# A nanobody on the helical face of a DUF4242 protein

The surface this nanobody covers is made of two helical stretches and a short loop, with a small hydrophobic patch bordered by charged and polar side chains. It belongs to a DUF4242 domain-containing protein from Dethiobacter alkaliphilus. All structures and binding effects here are computed by a model, and none is measured.

Target sequence: MPLFLIKRNFGKITDEQLGSKASTSKKVCSAMPGVTWVRSYLSLENDEKVTYCIYEAPDADTVAKQAKDAGLPADEVIPLEAEIDPDTVQ

Starting nanobody: QVQLQESGGGLVQAGGSLRLSCAASGNTSSILHLGWYRQAPGKEREFVAGIVRSSTYYADSVKGRFTISRDNAKNTVYLQMNSLKPEDTAVYYCAALTLEDDDYYWGQGTQVTVSS

The two are predicted to dock like this:
Amino acid sequence: MPLFLIKRNFGKITDEQLGSKASTSKKVCSAMPGVTWVRSYLSLENDEKVTYCIYEAPDADTVAKQAKDAGLPADEVIPLEAEIDPDTVQ
Amino acid sequence: QVQLQESGGGLVQAGGSLRLSCAASGNTSSILHLGWYRQAPGKEREFVAGIVRSSTYYADSVKGRFTISRDNAKNTVYLQMNSLKPEDTAVYYCAALTLEDDDYYWGQGTQVTVSS
């Protein structure tokens, strides 16, 4: 299953507001075939909340559709070719 | 606080068509998702088709054969099932997911039987 990295700039929202958006995203994913939210990482960039989200999905159009239905930004959608894991590196 | 009522199931020959309806009532203002799931004997319940906000989604096994639609005024979703196959035989459940609740609301189910 292809992986995607999605950058989302939420601006200066509160932790509670971000949590609400995350809850909605989880629900949207549960209603979508072939879409799995793997994990997200939160960064504070110029006092704005920015997430870097890893999703499994069949294609980038499906990622964009999930973002639209969840009411989330999708500022960048980057297909990921491979995972490099330190535990498997010699 | 959402109640779901399915209708339209029955017996049909392979290649035939059926139209299922699901009416939602109760506290419907925060429904995020209305959809159809099915469960054949001895199998897990599986997604068939659904609406999230205004976007439609289909399982690969039904794409091109089934069409989901919604009447927003009635809080009703419909599943038009064409080119039915014996493997479509299952109990079909309407389901709703709301913004406030973590769990799905389920209807009682309607039997669809597709004979050879």

Numbering runs sequentially along each chain, with no antibody scheme applied. At the start, the binder's CDR1 rests on target Lys27, Val28 and Ala31. CDR2 reaches from target Val28, Met32 and Pro33 across to Lys65 and Asp69, while CDR3 hydrogen-bonds to Lys27 and Ser30. This design is the current lead until a variant outscores it.

## The three loops around Val28

Trial 1, V52H+Y57F+Y58L, is predicted to be damaging. In the current lead, binder Val52 sits against target Val28 and Asp69, and Tyr57 lies on Met32, Pro33 and Lys65 while hydrogen-bonding to Asp69. Binder Tyr58 only grazes the target. The variant has no reliable pose, but a polar ring beside a hydrophobic patch and the loss of a hydroxyl are both plausible costs.

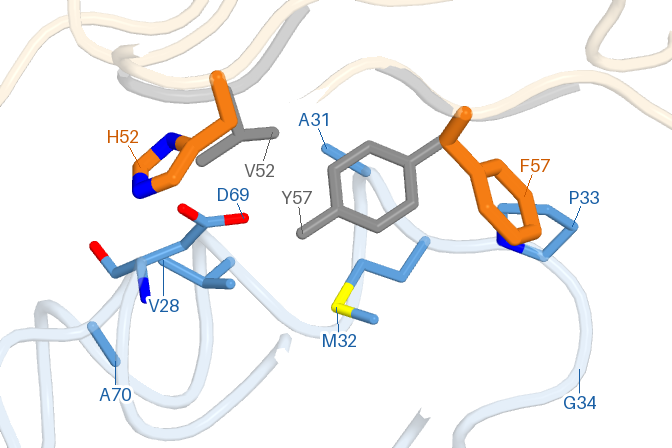
Y57F and V52H overlaid on the earlier pose near target Val28, Met32, Pro33 and Asp69, with old side chains gray, new ones orange and target residues blue. Here and below, any dashes link polar atoms that lie close in one sampled model; the description keeps to bonds found in a majority of the models.

With L32I+D101H in trial 2, predicted affinity decreases. Binder Leu32 rests on target Lys27 and Val28, and the backbone of Asp101 bonds to Lys27. Histidine keeps that backbone but removes a negative charge near the lysine. The model cannot place this variant with confidence, so the cause stays open.

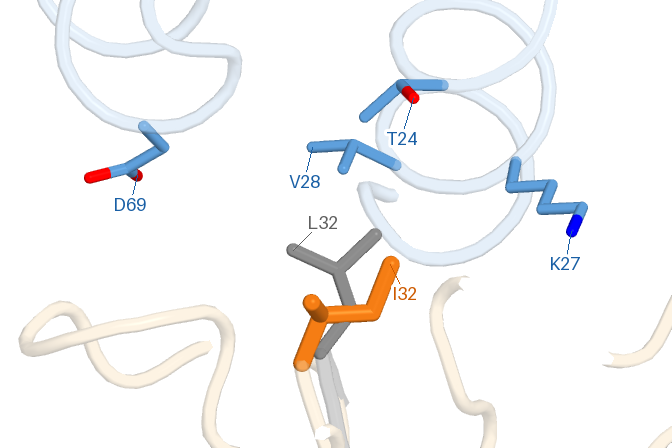
L32I beside target Thr24, Lys27, Val28 and Asp69.

Trial 3, L32I+D102S, is also inferior by the score. Isoleucine moves the branch of binder residue 32 closer to the backbone, while Asp102 only brushes target Lys27. With no dependable structure, neither substitution can be singled out.

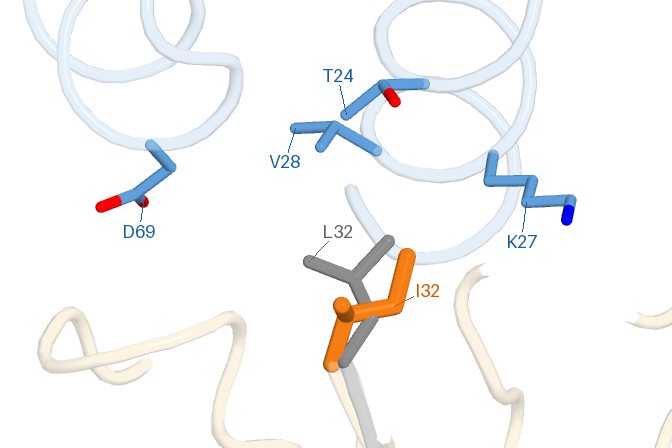
L32I overlaid on the earlier pose near target Lys27 and Val28.

T98G+L99F+Y104R, in trial 4, is predicted to be damaging. Binder Thr98 and Leu99 hold target Lys27 through their backbones, and Tyr104 hydrogen-bonds to Ser30. The new arrangement is uncertain, though glycine could loosen the loop and arginine brings positive charge toward a lysine.

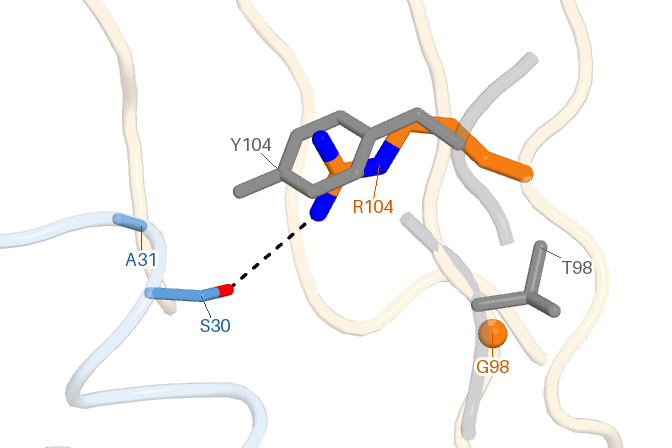
Y104R and T98G near target Ser30 and Ala31.

Predicted affinity falls in trial 5 with Y57R+L97D+L99Y. Binder Leu97 lies against target Lys27, whose long carbon stem offers a nonpolar surface. Aspartate may suit that stem poorly despite its opposite charge, and Arg57 would put a positive group near target Lys65. No trustworthy pose is available to check either idea.

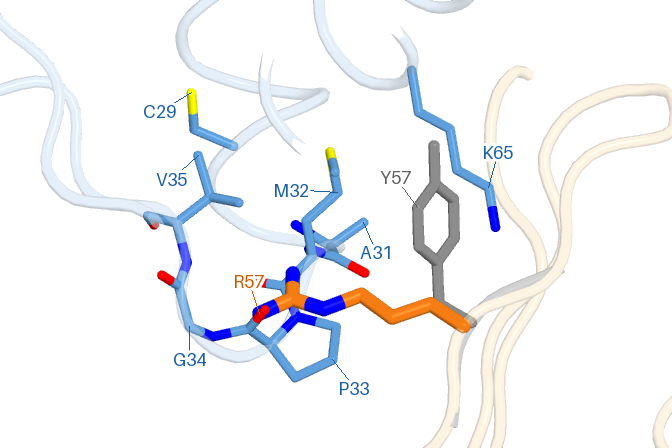
Y57R overlaid on the earlier pose near target Met32, Pro33 and Lys65.

## Pro33 and its neighbors

Trial 6, Y57N+D102S, is predicted to be tolerated, scoring about level with the current lead, which stays in place. Binder Tyr57 spans target Met32, Pro33, Lys65 and Asp69, yet a small amide can replace it in this pairing. The pose is unresolved, but the ring appears dispensable.

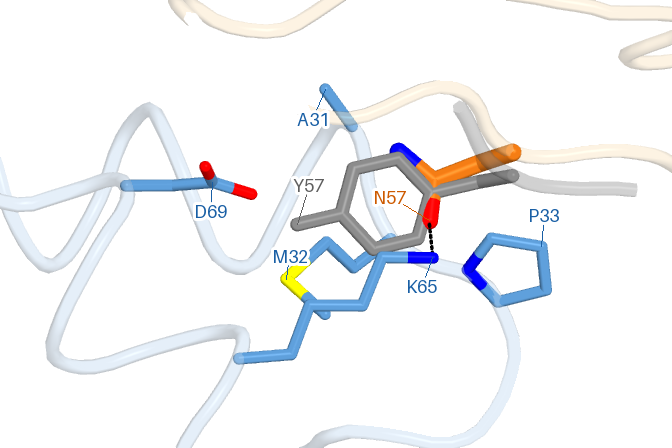
Y57N among target Met32, Pro33, Lys65 and Asp69.

In trial 7, L32I+L97V is inferior by the score. Both binder leucines touch target Lys27, and both replacements branch nearer the backbone. Reshaping them together may weaken the packing in this background, although the model offers no firm placement.

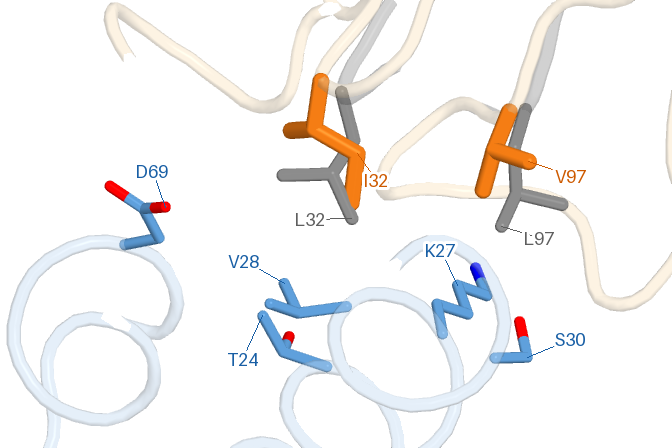
L32I and L97V around target Lys27 and Val28.

Trial 8 brings R53G+Y57E+L97I, and predicted affinity decreases. Binder Arg53 leans on target Asp69 and hydrogen-bonds to its backbone. Glycine removes that side chain, while Glu57 adds an acid near the same aspartate, so this region may lose its charge complementarity. The variant's own contacts are uncertain.

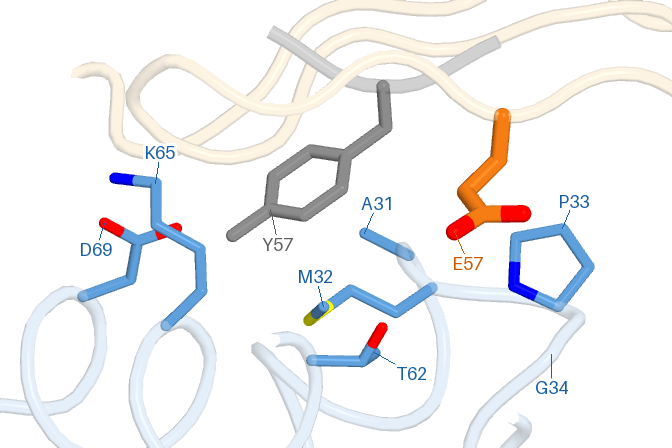
Y57E near target Pro33, Lys65 and Asp69.

R53L+Y57W+D102W is predicted to be damaging in trial 9. Leucine cannot make the side-chain hydrogen bonds of binder Arg53, which faces target Asp69, and two bulky indoles need room. Either could explain the result, since no convincing pose emerges.

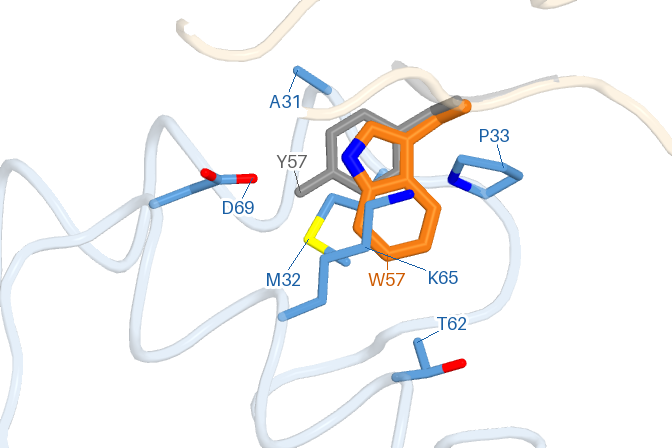
Y57W overlaid on the earlier pose near target Met32, Pro33 and Lys65.

Trial 10, Y57N+D102S+Y104W, is predicted to be advantageous and becomes the current lead. Binder Asn57 touches target Pro33 and hydrogen-bonds to Lys65, while Ser102 remains at the fringe of Lys27. Binder Trp104 rests on target Ser30, where tyrosine made hydrogen bonds. Only Y104W separates this variant from trial 6, so it earns the credit in this background, perhaps because a broader ring covers the helix better.

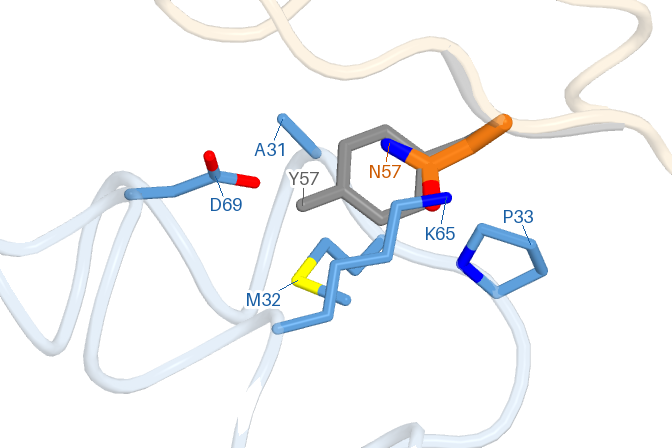
Y57N beside target Pro33, Lys65 and Asp69.

## CDR2 and Asp69

With R53K+S55N+L99F in trial 11, predicted affinity decreases sharply. Binder Arg53 and Ser55 both hydrogen-bond to target Asp69 in the current lead. Lysine preserves the charge and asparagine remains polar, which suggests that exact geometry matters. However, Phe99 arrives with them, and the variant cannot be placed reliably.

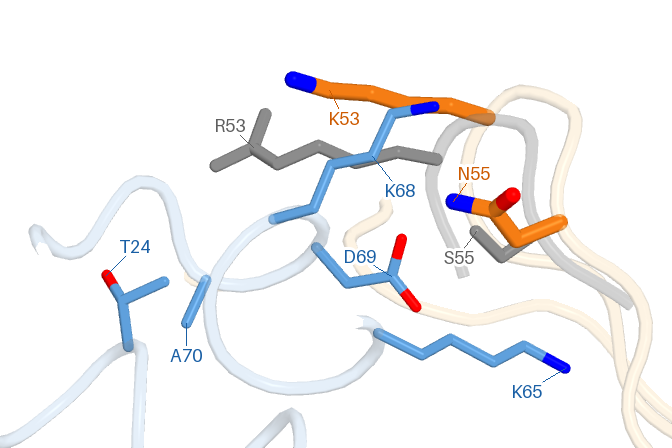
R53K and S55N overlaid on the earlier pose near target Lys65, Lys68 and Asp69.

Trial 12, L32I+R53Y+S55T, is far inferior by the score. The same two binder partners of target Asp69 change again: tyrosine drops the positive charge, and threonine adds a methyl beside the hydroxyl. Disruption around that aspartate is a reasonable inference, though there is no settled structure to confirm it.

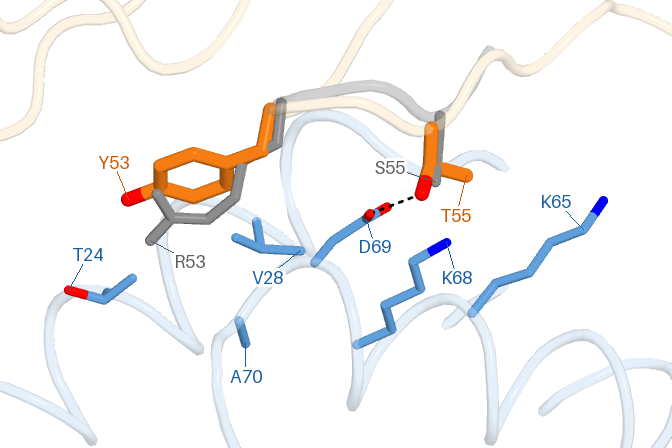
R53Y and S55T near target Lys65, Lys68 and Asp69.

Predicted affinity increases in trial 13 with V52I+D103E, and both substitutions enter the current lead. Binder Ile52 keeps valine's contacts with target Val28 and Asp69 and extends to Ala31 and Met32. Binder Trp104 now reaches Ala31 too, while Glu103 has no persistent partner. Fuller hydrophobic packing is an appealing explanation, but the two substitutions are not separated.

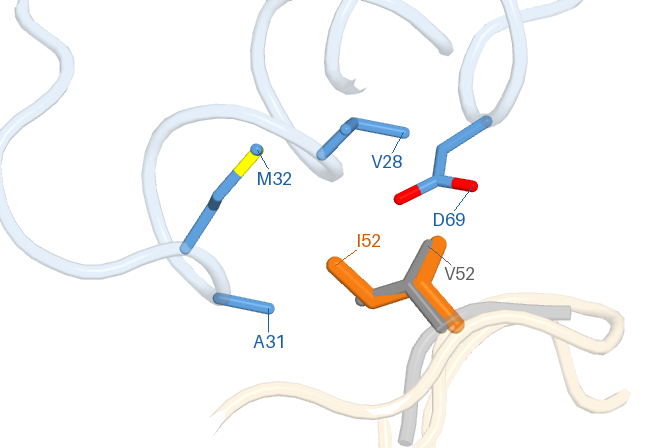
V52I among target Val28, Ala31, Met32 and Asp69.

## The helix carrying Lys27 and Ala31

Y58W+S102R, in trial 14, is predicted to be strongly damaging. Binder Tyr58 has no lasting target contact, and Ser102 just skims target Lys27. A long, positive arginine could crowd or repel that lysine, but the pose is too uncertain to rule out an effect of the tryptophan.

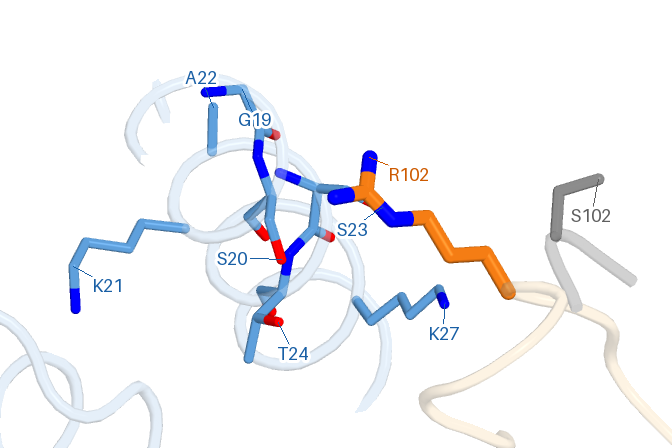
S102R overlaid on the earlier pose near target Ser20, Ser23, Thr24 and Lys27.

Trial 15, H33L+L97V, is superior by the score and takes over as the current lead. Binder Leu33 meets target Ala31 as histidine did, now with a wholly nonpolar side chain, and Val97 keeps the contact with Lys27.

The surroundings change more. In the binder's framework, Tyr37 gains a hydrogen bond to target Ser30, and Phe47 settles on Ser30 and Ala31. Binder Leu32 leaves target Lys27, and Thr56 and Asn57 lose their bonds to Lys65. The pair seems to let the nanobody sit differently on the helix. L97V was also part of the inferior trial 7, so its companions appear to matter.

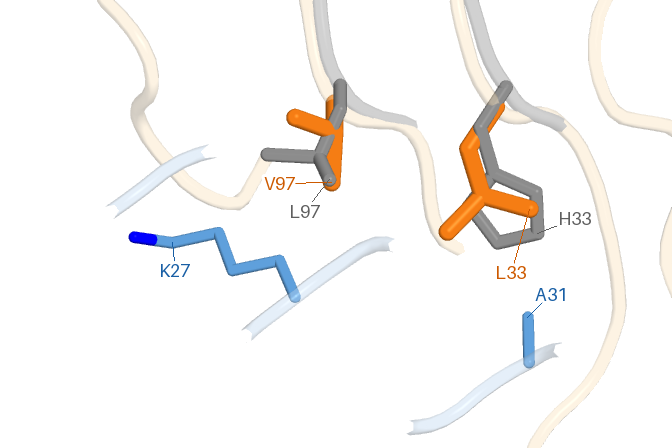
L97V and H33L beside target Lys27 and Ala31, with the old binder overlaid on the new pose.

Trial 16 combines I52F+N57R+E103N, and predicted affinity drops steeply. Binder Ile52 fits among target Val28, Ala31, Met32 and Asp69, where a phenyl ring may be too large. Binder Asn57 and Glu103 make only glancing contacts, but both replacements shift the charge toward positive near a surface bearing lysines. Without a credible pose, these remain guesses.

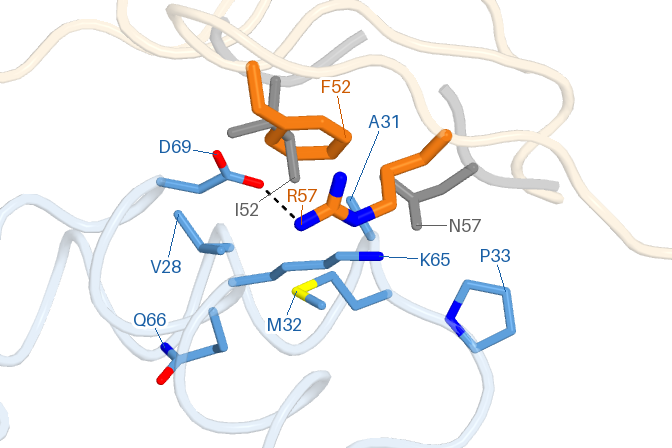
I52F and N57R near target Val28, Met32, Pro33 and Asp69.

## Val28 and the CDR3 rim

In trial 17, L32I+I52V is predicted to be tolerated, with little change in score, and is not carried forward. Binder Ile32 only grazes target Thr24 and Val28, where leucine pressed on Val28. Binder Val52 keeps target Val28 and Asp69 but lets go of Ala31 and Met32. The extra reach of Ile52 therefore seems unnecessary in this setting.

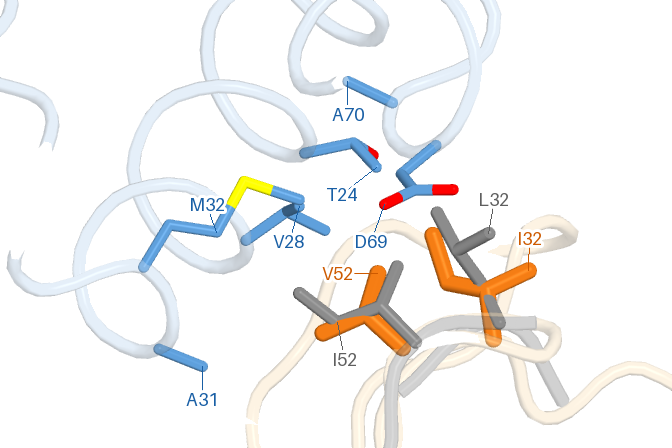
I52V and L32I near target Thr24, Val28, Met32 and Asp69.

Trial 18, L32I+I52V+L99E, is predicted to be advantageous and becomes the current lead. Binder Ile32, Leu33 and Val52 all meet target Val28, and Val52 also touches Met32 and Asp69. Binder Ser55 loses a bond to target Lys65. Comparison with trial 17 points to L99E, yet neither leucine nor glutamate holds a steady contact there. The contacts do not explain the gain, though longer-range attraction to target Lys27 or a change in loop shape might.

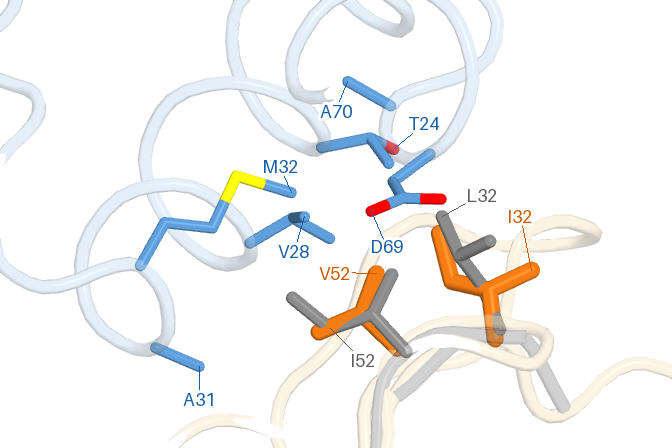
I52V and L32I around target Val28, Ala31, Met32 and Asp69.

R53P+S102T+W104Y, in trial 19, is far inferior by the score. Binder Pro53 still touches target Asp69 but loses arginine's hydrogen bond. Binder Ser55 loses its bond to Asp69 as well, although Ser54 picks up new ones, and Leu33 and Val52 come off target Val28.

In the current lead, binder Ser102 has come to hydrogen-bond with target Ser20 and Thr24. Threonine gives up those bonds, instead resting on Ser20 and Ser23 and bonding through its backbone to Ser23 and Lys27. Binder Tyr104 stays on target Lys27 and adds a bond to Ser30. The new bonds apparently cannot make up for what is lost.

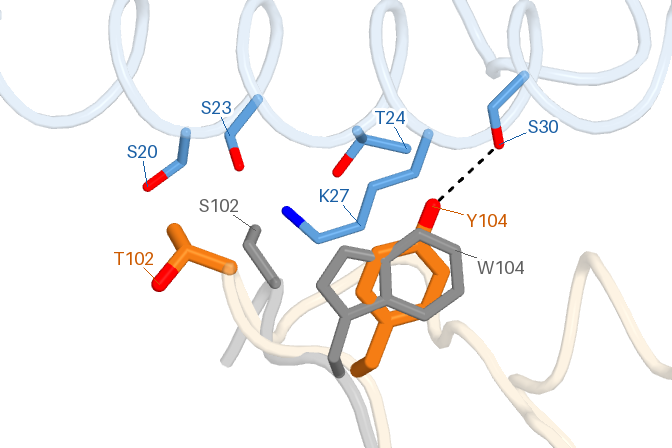
S102T and W104Y along target Ser20, Ser23, Thr24, Lys27 and Ser30.

## The interface as a whole

The best design overall comes from trial 18 and differs from the start by L32I+H33L+Y57N+L97V+L99E+D102S+D103E+Y104W. It is far superior to the starting nanobody by the score, and its predicted interface is moderately confident.

Final nanobody: QVQLQESGGGLVQAGGSLRLSCAASGNTSSIILLGWYRQAPGKEREFVAGIVRSSTNYADSVKGRFTISRDNAKNTVYLQMNSLKPEDTAVYYCAAVTEEDSEWYWGQGTQVTVSS

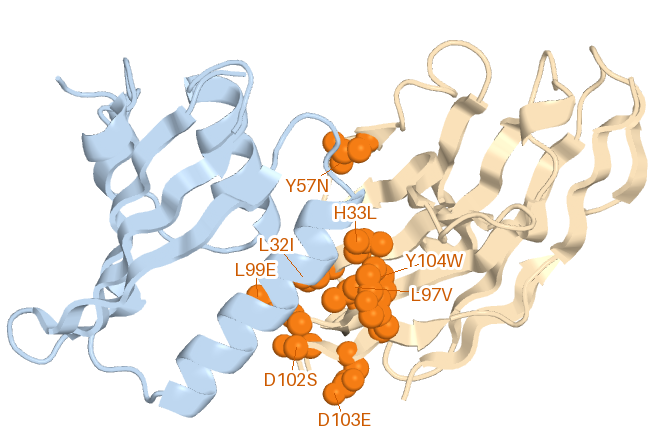
The whole final complex, with the target pale blue, the binder pale orange and side chains that differ from the start as orange spheres.

The predictions favor compact aliphatic side chains at binder positions 32, 33 and 52, covering target Val28, Ala31 and Met32. Position 52 accepts valine or isoleucine, while variants with a ring there score lower. Framework Phe47 extends this cover to target Pro33, Tyr37 bonds to Ser30, and a small Asn57 bonds to the backbone of Ala31.

At target Asp69, they favor keeping binder Arg53 and Ser55. Every variant that replaces either is inferior, although each carries other substitutions too. On the CDR3 side, they favor Val97 and Trp104 against target Lys27, a small Ser102 bonding to Ser20, Thr24 and Lys27, and glutamate at position 99.

The changes to avoid, on these predictions, are bulky residues at binder position 102, added positive charge near target Lys27 or Lys65, and anything that disturbs the hydrogen bonds at Asp69 or pulls the binder's hydrophobic cluster off Val28.